Side chain replacements in a nanobody against a bacterial peptidase domain

The surface this nanobody covers is made of beta strands and the loops beside them, with hydrophobic side chains lying among histidines, lysines and a glutamate. It belongs to a peptidase S24/S26A/S26B/S26C domain-containing protein from Candidatus Curtissbacteria. Every structure and binding outcome here is predicted, and none is measured.

The target sequence: MRLLPFSRFIVHEHSMIPAYKPGDHVLTFNWSLPRVGDVVVFMQQGKSFIKRIEKVENGEVFISGDNKKESAKFSPIDQKDIIGKVIFRY

The starting nanobody: EVQLVESGGGLVQAGGSLRLFCAASGFTVSDYSISWLRQAPGKRREWVALITTGGDTYYADSVKDRFTISRDNAKNTVSLQMNSLKPEDTAIYFCARYDGDDADVGTPDDEYWGQGTQVTVSS

Modelled complex:
């Protein structure tokens, strides 16, 4: 469980266009369980990413970017690597 | 020292064109994704365009097919060609760099941008 209930991030990249754009500020709620359709911020190898949950299965969280111009597939992530669920864009 | 300096703004009639430039120092522009953002008076900052490290380009729907982002690695600049300008394009335009070319998000400390350049489109 994260110490703080909320965290702030700034979107840098294109993976969530058009829903989230470079320069967007987002607020995460860090004490939620992962659910299909949630947009989450997670950490891997010291770097933070933003993606949408497509499926949760056997402790694995399957994610995708919203950007239609990309067809990249991503390895599932561990639930413990999720920092929080995006609840607000400002 | 990392610096971004925007230029090329001015007053233009609707239907006209302008080319903005983003001059970078302290880093190589091709190592980072670079965005153009804009802010009109009384409005929130709005994303305009992005060029990735690999050279792929993305645009906000409001400017698609009118604006073109490009990169000149020899001059270490990014530019924004703006055609068919409309009064609603009036804003201060900023270029921005974010740390980490394989990270999607960061904190406010990861963001670098300049003072901006004013674009005013008269009707």
């Amino acid at each position: 469980m994260r110490l703080l209930p909320f965290s702030r991030f700034i979107v840098h990249e294109h993976s969530m266009i058009p829903a989230y754009k470079p320069g967007d500020h987002v607020l995460t709620f860090n004490w939620s369980l992962p659910r299909v359709g949630d947009v989450v911020v997670f950490m891997q190898q010291g770097k933070s990413f933003i993606k949408r949950i497509e499926k949760v299965e056997n402790g694995e969280v399957f994610i995708s970017g919203d950007n239609k111009k990309e067809s990249a597939k991503f390895s599932p992530i561990d639930q413990k690597d999720i920092i929080g669920k995006v609840i607000f864009r400002y | 020292e990392v610096q971004l300096v925007e230029s090329g703004g001015g007053l233009v009639q609707a239907g006209g064109s302008l080319r903005l430039f983003c001059a970078a120092s302290g880093f190589t522009v091709s190592d980072y994704s670079i965005s153009w953002l804009r802010q009109a008076p009384g409005k929130r900052r709005e994303w305009v365009a992005l060029i990735t490290t690999g050279g792929d380009t993305y645009y906000a729907d409001s400017v698609k097919d009118r604006f073109t982002i490009s990169r000149d690695n020899a001059k270490n600049t990014v530019s924004l060609q703006m055609n068919s300008l409309k009064p609603e394009d009036t804003a201060i335009y900023f270029c921005a760099r974010y740390d980490g070319d394989d990270a999607d998000v960061g904190t406010p400390d990861d963001e670098y941008w300049g003072q901006g350049t004013q674009v005013t489109v008269s009707s």

Residues are numbered sequentially along each chain, without an antibody numbering scheme. The nanobody's long third binding loop, CDR3, lies against the target strands that carry Ile10 and Ser48, and against the target loop from His12 to Ser15. CDR1, CDR2 and part of the framework meet the target's loops. Each round makes one or two replacements in the running best, initially the starting nanobody, and is compared with it.

What does proline in place of Thr107 do in CDR3? The nanobody becomes more likely to bind, by the model. Threonine only grazes the target's Ile10, and proline brushes both that residue and Arg8, while the nanobody's Val105 gains packing against target Val41. With so little direct contact, proline may help by restricting the backbone to a shape that suits the site. This variant becomes the running best.

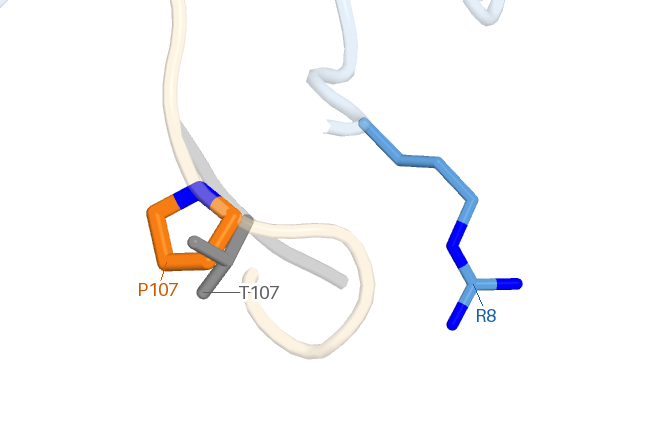
Proline (orange) in place of Thr107 (gray), with the target's Arg8 (blue). Each close-up shows one of several predicted models, with close polar atoms joined by dashes; a bond that most other predictions lack is treated as absent in the text.

How does threonine in place of Tyr98 fare? It brings a large predicted loss. This CDR3 tyrosine rests against the target's Ile10, His12 and Gly23, and with threonine the nanobody can no longer be placed reliably. A short, branched side chain probably cannot span the surface that the tyrosine ring covers. Tyr98 stays.

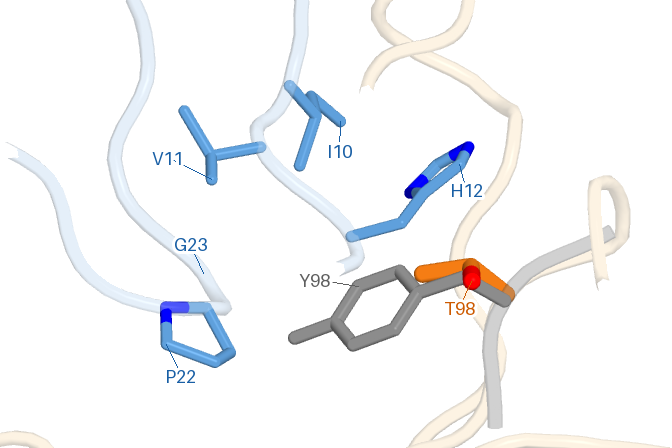
Threonine in place of Tyr98, with target Ile10, His12, Pro22 and Gly23.

And proline in place of Ala103, further along CDR3? By the model, binding is far less likely. Alanine makes only glancing contact with target His12, Glu13 and Lys47 through Phe49, yet the variant has no dependable position on the target. Proline removes a backbone NH and limits the angles the chain can take, which may distort this stretch of the loop. Alanine is kept.

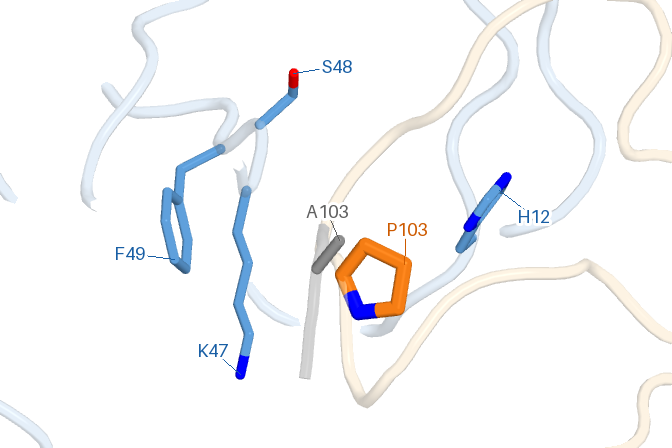
Proline in place of Ala103, with target His12, Lys47, Ser48 and Phe49.

What happens with histidine in place of Asp104? The predicted loss is large, and the aspartate stays. This CDR3 residue forms backbone-to-backbone hydrogen bonds with the target's His12, Glu13 and Ser48. It also hydrogen bonds to target Ser15 and the Ile50 backbone, lies against Phe49 and Ile50, and makes a salt bridge with Lys51. With histidine, no convincing complex emerges. A bulkier, mostly neutral ring is probably a poor match for a site that offers hydrogen bond donors and a positive charge.

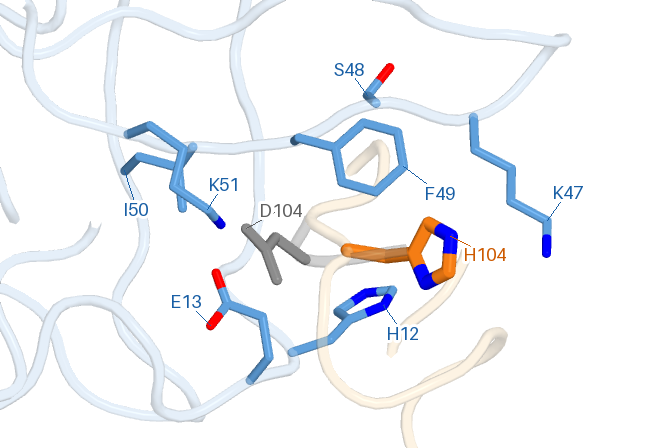
Histidine in place of Asp104, with target His12, Glu13 and Lys47 through Lys51.

What about glycine in place of Asp101 together with valine in place of Gly106? The model makes this variant far less likely to bind, and it is set aside. Both CDR3 positions hydrogen bond through their backbones, Asp101 to target Lys47 and Gly106 to target Ile10 and His12. Afterward, the nanobody's placement is uncertain. Valine could crowd the target strand, or the new glycine could loosen the loop, and this round cannot separate the two.

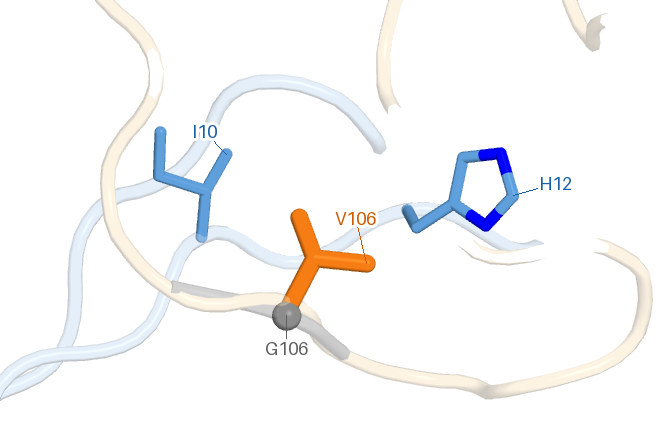
Valine in place of Gly106, with target Ile10 and His12.

How do asparagine in place of Ser33 and glycine in place of Asp104 work together? They give a large predicted loss, and neither is kept. Ser33, in CDR1, hydrogen bonds to target Glu13, while the Asp104 side chain engages target Ser15 and Lys51. The variant finds no clear way to sit on the target. Losing the carboxylate is a plausible cause, though asparagine may contribute too.

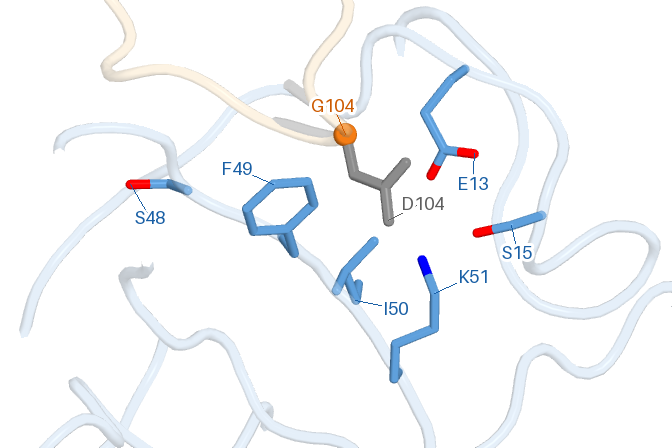
Glycine in place of Asp104, with target Glu13, Ser15 and Ser48 through Lys51.

What does tyrosine in place of Asp110 change? The predicted chance of binding stays about level. The aspartate, late in CDR3, leans on target His12, whereas tyrosine finds no lasting partner on the target. That suggests the old contact contributes little and the ring adds nothing useful. The running best keeps its aspartate.

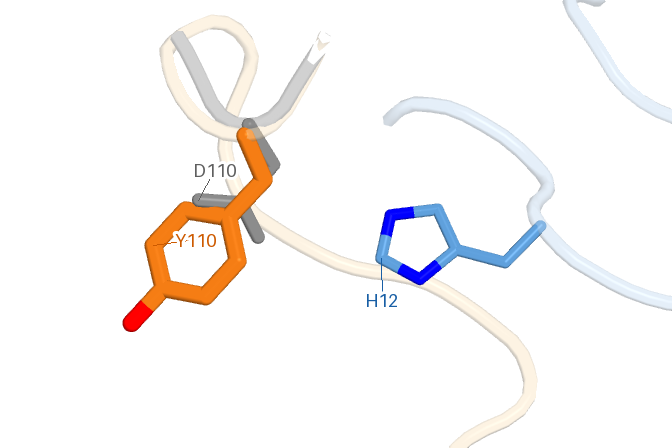
Tyrosine in place of Asp110, with target His12.

What follows from threonine in place of Gly100 alongside histidine in place of Asp104? Binding is far less likely, by the model, and both CDR3 replacements are dropped. Gly100 only skims target His12, while Asp104 has its network around target Ser15 and Lys51. The variant's bound position is unresolved. Histidine alone already causes a large predicted loss, so little can be learned about the threonine.

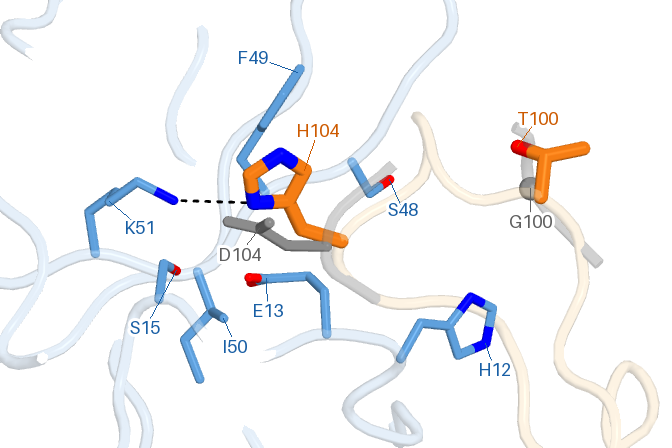
Threonine and histidine in place of Gly100 and Asp104, with target His12, Ser15 and Lys51.

What about lysine in place of Ser35 in CDR1, with valine in place of Leu50 in CDR2? The pair produces a large predicted loss and is not carried forward. Ser35 lightly touches target Pro22, and Leu50 sits against target His14 and Pro22. No trustworthy arrangement survives the change. A long, charged lysine may be hard to accommodate, or valine may fall short of the surface that leucine reaches.

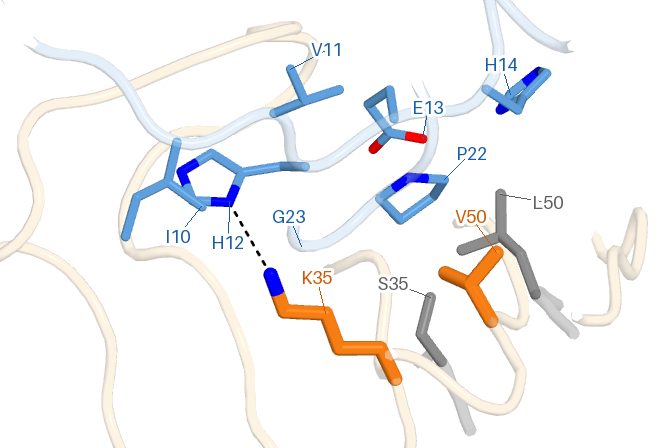
Lysine and valine in place of Ser35 and Leu50, with target residues including His14 and Pro22.

How does asparagine in place of Gly106 fare? The nanobody is far less likely to bind, by the model. This CDR3 glycine pairs its backbone with that of target Ile10 and also bonds to target His12, but the variant cannot be located on the target with any certainty. The close approach may leave no room for a side chain, or may need backbone angles that glycine adopts most easily. Either would also fit the earlier valine variant. Glycine remains.

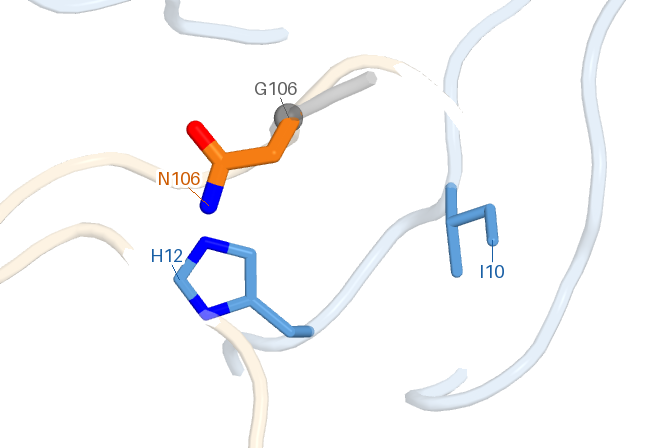
Asparagine in place of Gly106, with target Ile10 and His12.

What happens with proline in place of Gly100 and serine in place of Asp101? The result is a large predicted gain. Direct contacts at these CDR3 positions do not explain it: proline still just grazes target His12, and serine keeps the backbone hydrogen bond to target Lys47. Elsewhere, the nanobody's Ala103 gains a backbone hydrogen bond to target His12, and its Pro108 settles against target Ile10. Its Leu50 shifts from target Pro22 to Glu13, and its Asp102 stops packing against target Lys47.

Proline may stiffen the loop in a useful shape, and removing a negative charge may ease repulsion within this acidic loop, but neither replacement can take the credit alone. Both join Pro107 in the running best.

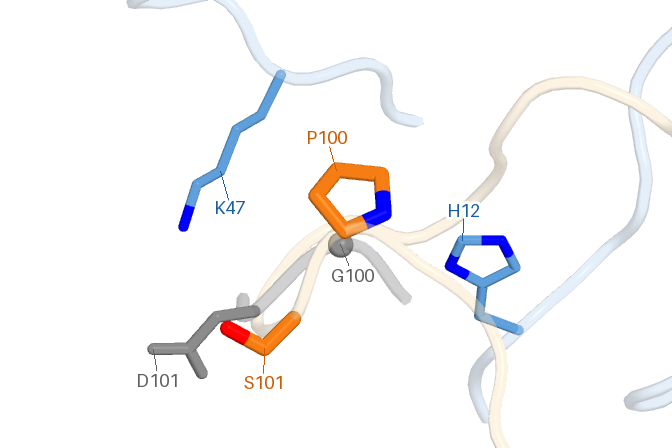
Proline and serine in place of Gly100 and Asp101, with target His12 and Lys47.

What does leucine in place of Glu111 do near the end of CDR3? It makes binding less likely, by the model. Glutamate lies against target Ile10, which leucine hardly reaches despite being hydrophobic. The nanobody's Ala103 loses its bond to target His12, although its Tyr98 gains one to the target's Gly23 backbone and its Asp102 returns to target Lys47. Reach may matter more than hydrophobicity here. Glu111 is retained.

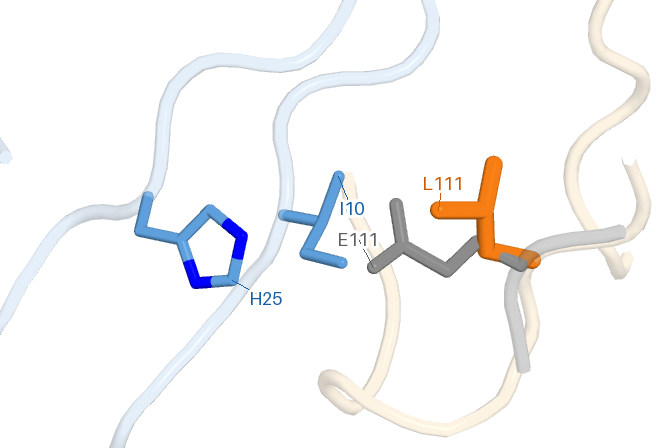
Leucine in place of Glu111, with target Ile10 and His25.

And serine in place of Asp110? This is a predicted gain. In the current running best, the aspartate has no persistent target contact, whereas serine hydrogen bonds to target His12. The recently gained contacts of the nanobody's Leu50, Ala103 and Pro108 disappear. A small hydroxyl group seems to suit the histidine well enough to outweigh that, offering a bond that the much longer tyrosine does not make. Ser110 enters the running best.

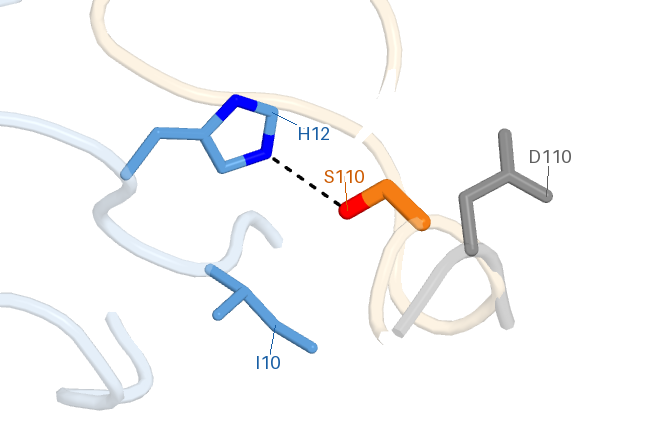
Serine in place of Asp110, with target Ile10 and His12.

How do phenylalanine in place of Asp99 and leucine in place of Ala103 fare in CDR3? Together they cause a large predicted loss, and neither is kept. Position 99 only brushes target His12 either way, while leucine adds target His12 to alanine's packing against Lys47. The nanobody's Leu50, Tyr58 and Val105 also gain packing. However, its Ser101 loses the backbone bond to target Lys47, and its Asp104 no longer rests on target Ile50. The added bulk may unsettle the loop, though the responsible replacement is unknown.

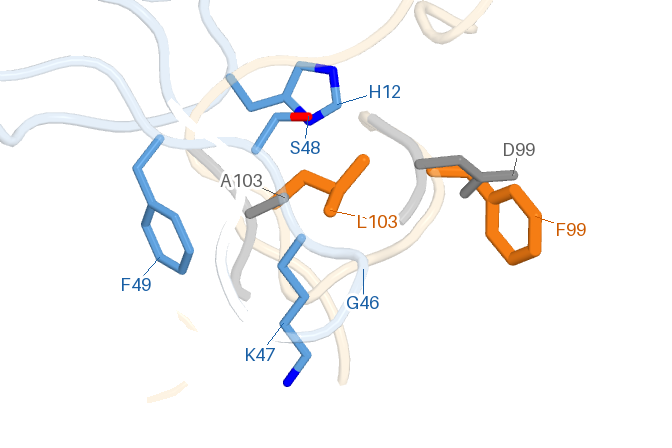
Phenylalanine and leucine in place of Asp99 and Ala103, with target His12 and Gly46 through Phe49.

What about tryptophan in place of Tyr98 with tyrosine in place of Asp104? By the model, this variant is far less likely to bind, so the running best stands. Tyr98 covers target Ile10 and His12, and Asp104 pairs with target Lys51. With both CDR3 side chains enlarged, no reliable complex forms in the prediction. Crowding at either position, or the missing charge, could be responsible.

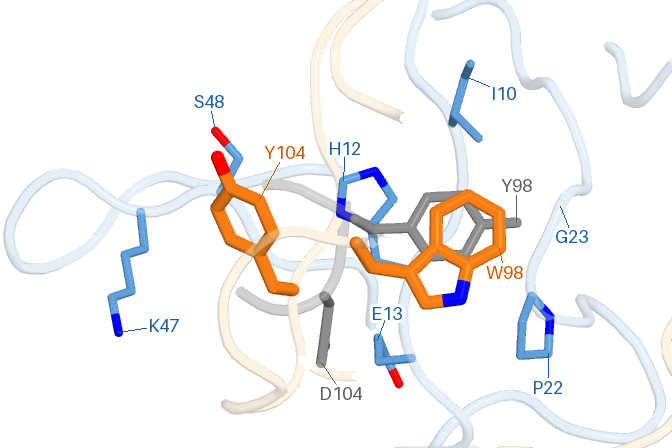
Tryptophan and tyrosine in place of Tyr98 and Asp104, with target Ile10, His12, Glu13 and Ser48.

What does histidine in place of Tyr98 do? It leads to a large predicted loss. Tyrosine's packing against target Ile10 and His12 gives way to an uncertain placement of the whole nanobody. Histidine is aromatic but smaller and more polar, so, like threonine, it probably covers this patch poorly. Tyrosine stays in CDR3.

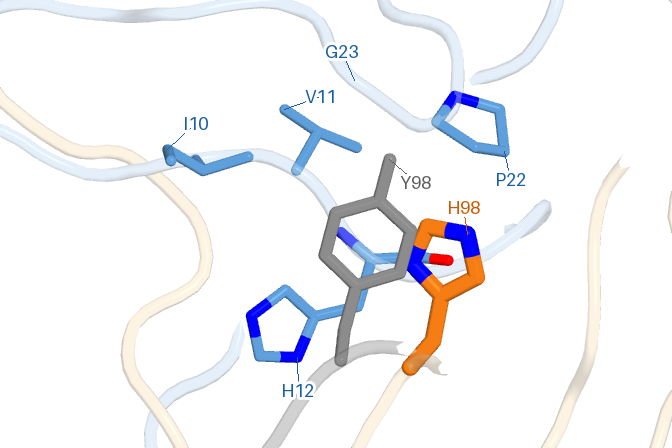
Histidine in place of Tyr98, laid onto the earlier design's pose, with target Ile10, His12, Pro22 and Gly23.

How does asparagine in place of Ser33 fare on its own? Binding becomes far less likely, by the model, and serine is kept. The CDR1 hydrogen bond to target Glu13 is reduced to faint contact with that residue and His12. The nanobody's Asp104 loses its bond to target Ser15 and ends up near the like charge of Glu13. Target Lys47 gains packing and a salt bridge with the nanobody's Asp102, but loses its contacts with Ser101 and Ala103. A slightly larger side chain in CDR1 thus appears to disturb how CDR3 sits.

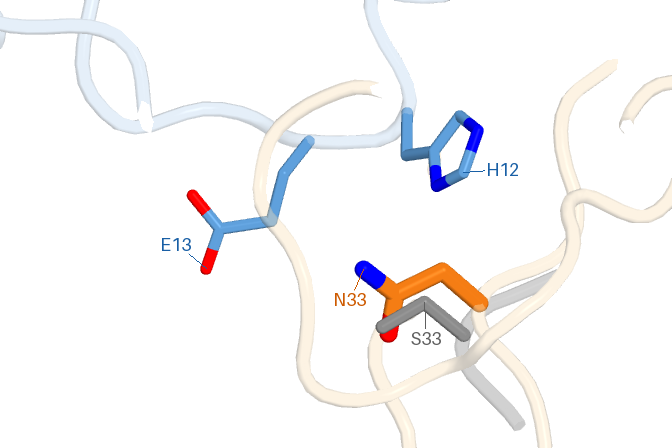
Asparagine in place of Ser33, with target His12 and Glu13.

The best design in the series carries Pro100, Ser101, Pro107 and Ser110, and by the model it is far more likely to bind than the starting nanobody.

Its sequence: EVQLVESGGGLVQAGGSLRLFCAASGFTVSDYSISWLRQAPGKRREWVALITTGGDTYYADSVKDRFTISRDNAKNTVSLQMNSLKPEDTAIYFCARYDPSDADVGPPDSEYWGQGTQVTVSS

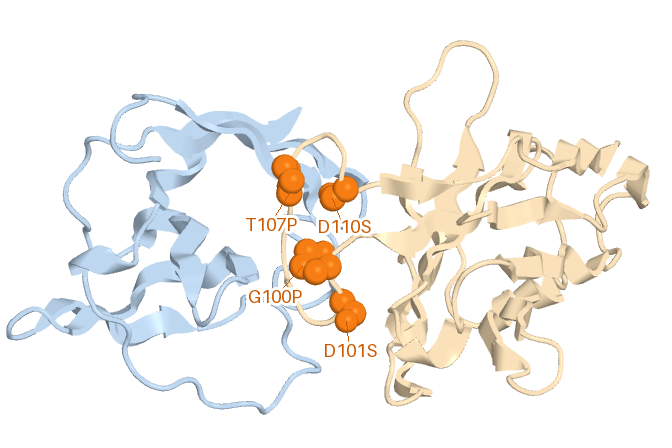
The final complex, with the target pale blue, the nanobody pale orange and the side chains that differ from the start as orange spheres.

For this target, the predictions favor a CDR3 that bonds backbone to backbone with the exposed strands. At its center are a small, acidic Asp104 for target Ser15 and Lys51, a hydrophobic Val105 among target Phe9, Ile10, Val11, Val41 and Ile50, and Gly106 close against target Ile10. Around these, they favor a tyrosine ring at nanobody position 98, glutamate's reach at 111, and small hydroxyl side chains at 33 and 110 for target Glu13 and His12. The nanobody's Trp47, Leu50 and Tyr58 add packing on the target's loops, though neither they nor Val105 are tested individually.

The predictions also favor proline at 107 and the pairing of Pro100 with Ser101, probably for the shape they give the loop. They argue against proline at 103, added bulk at 99 and 103 together, a larger residue at 33 or 106, a smaller one at 98, and giving up the aspartate at 104.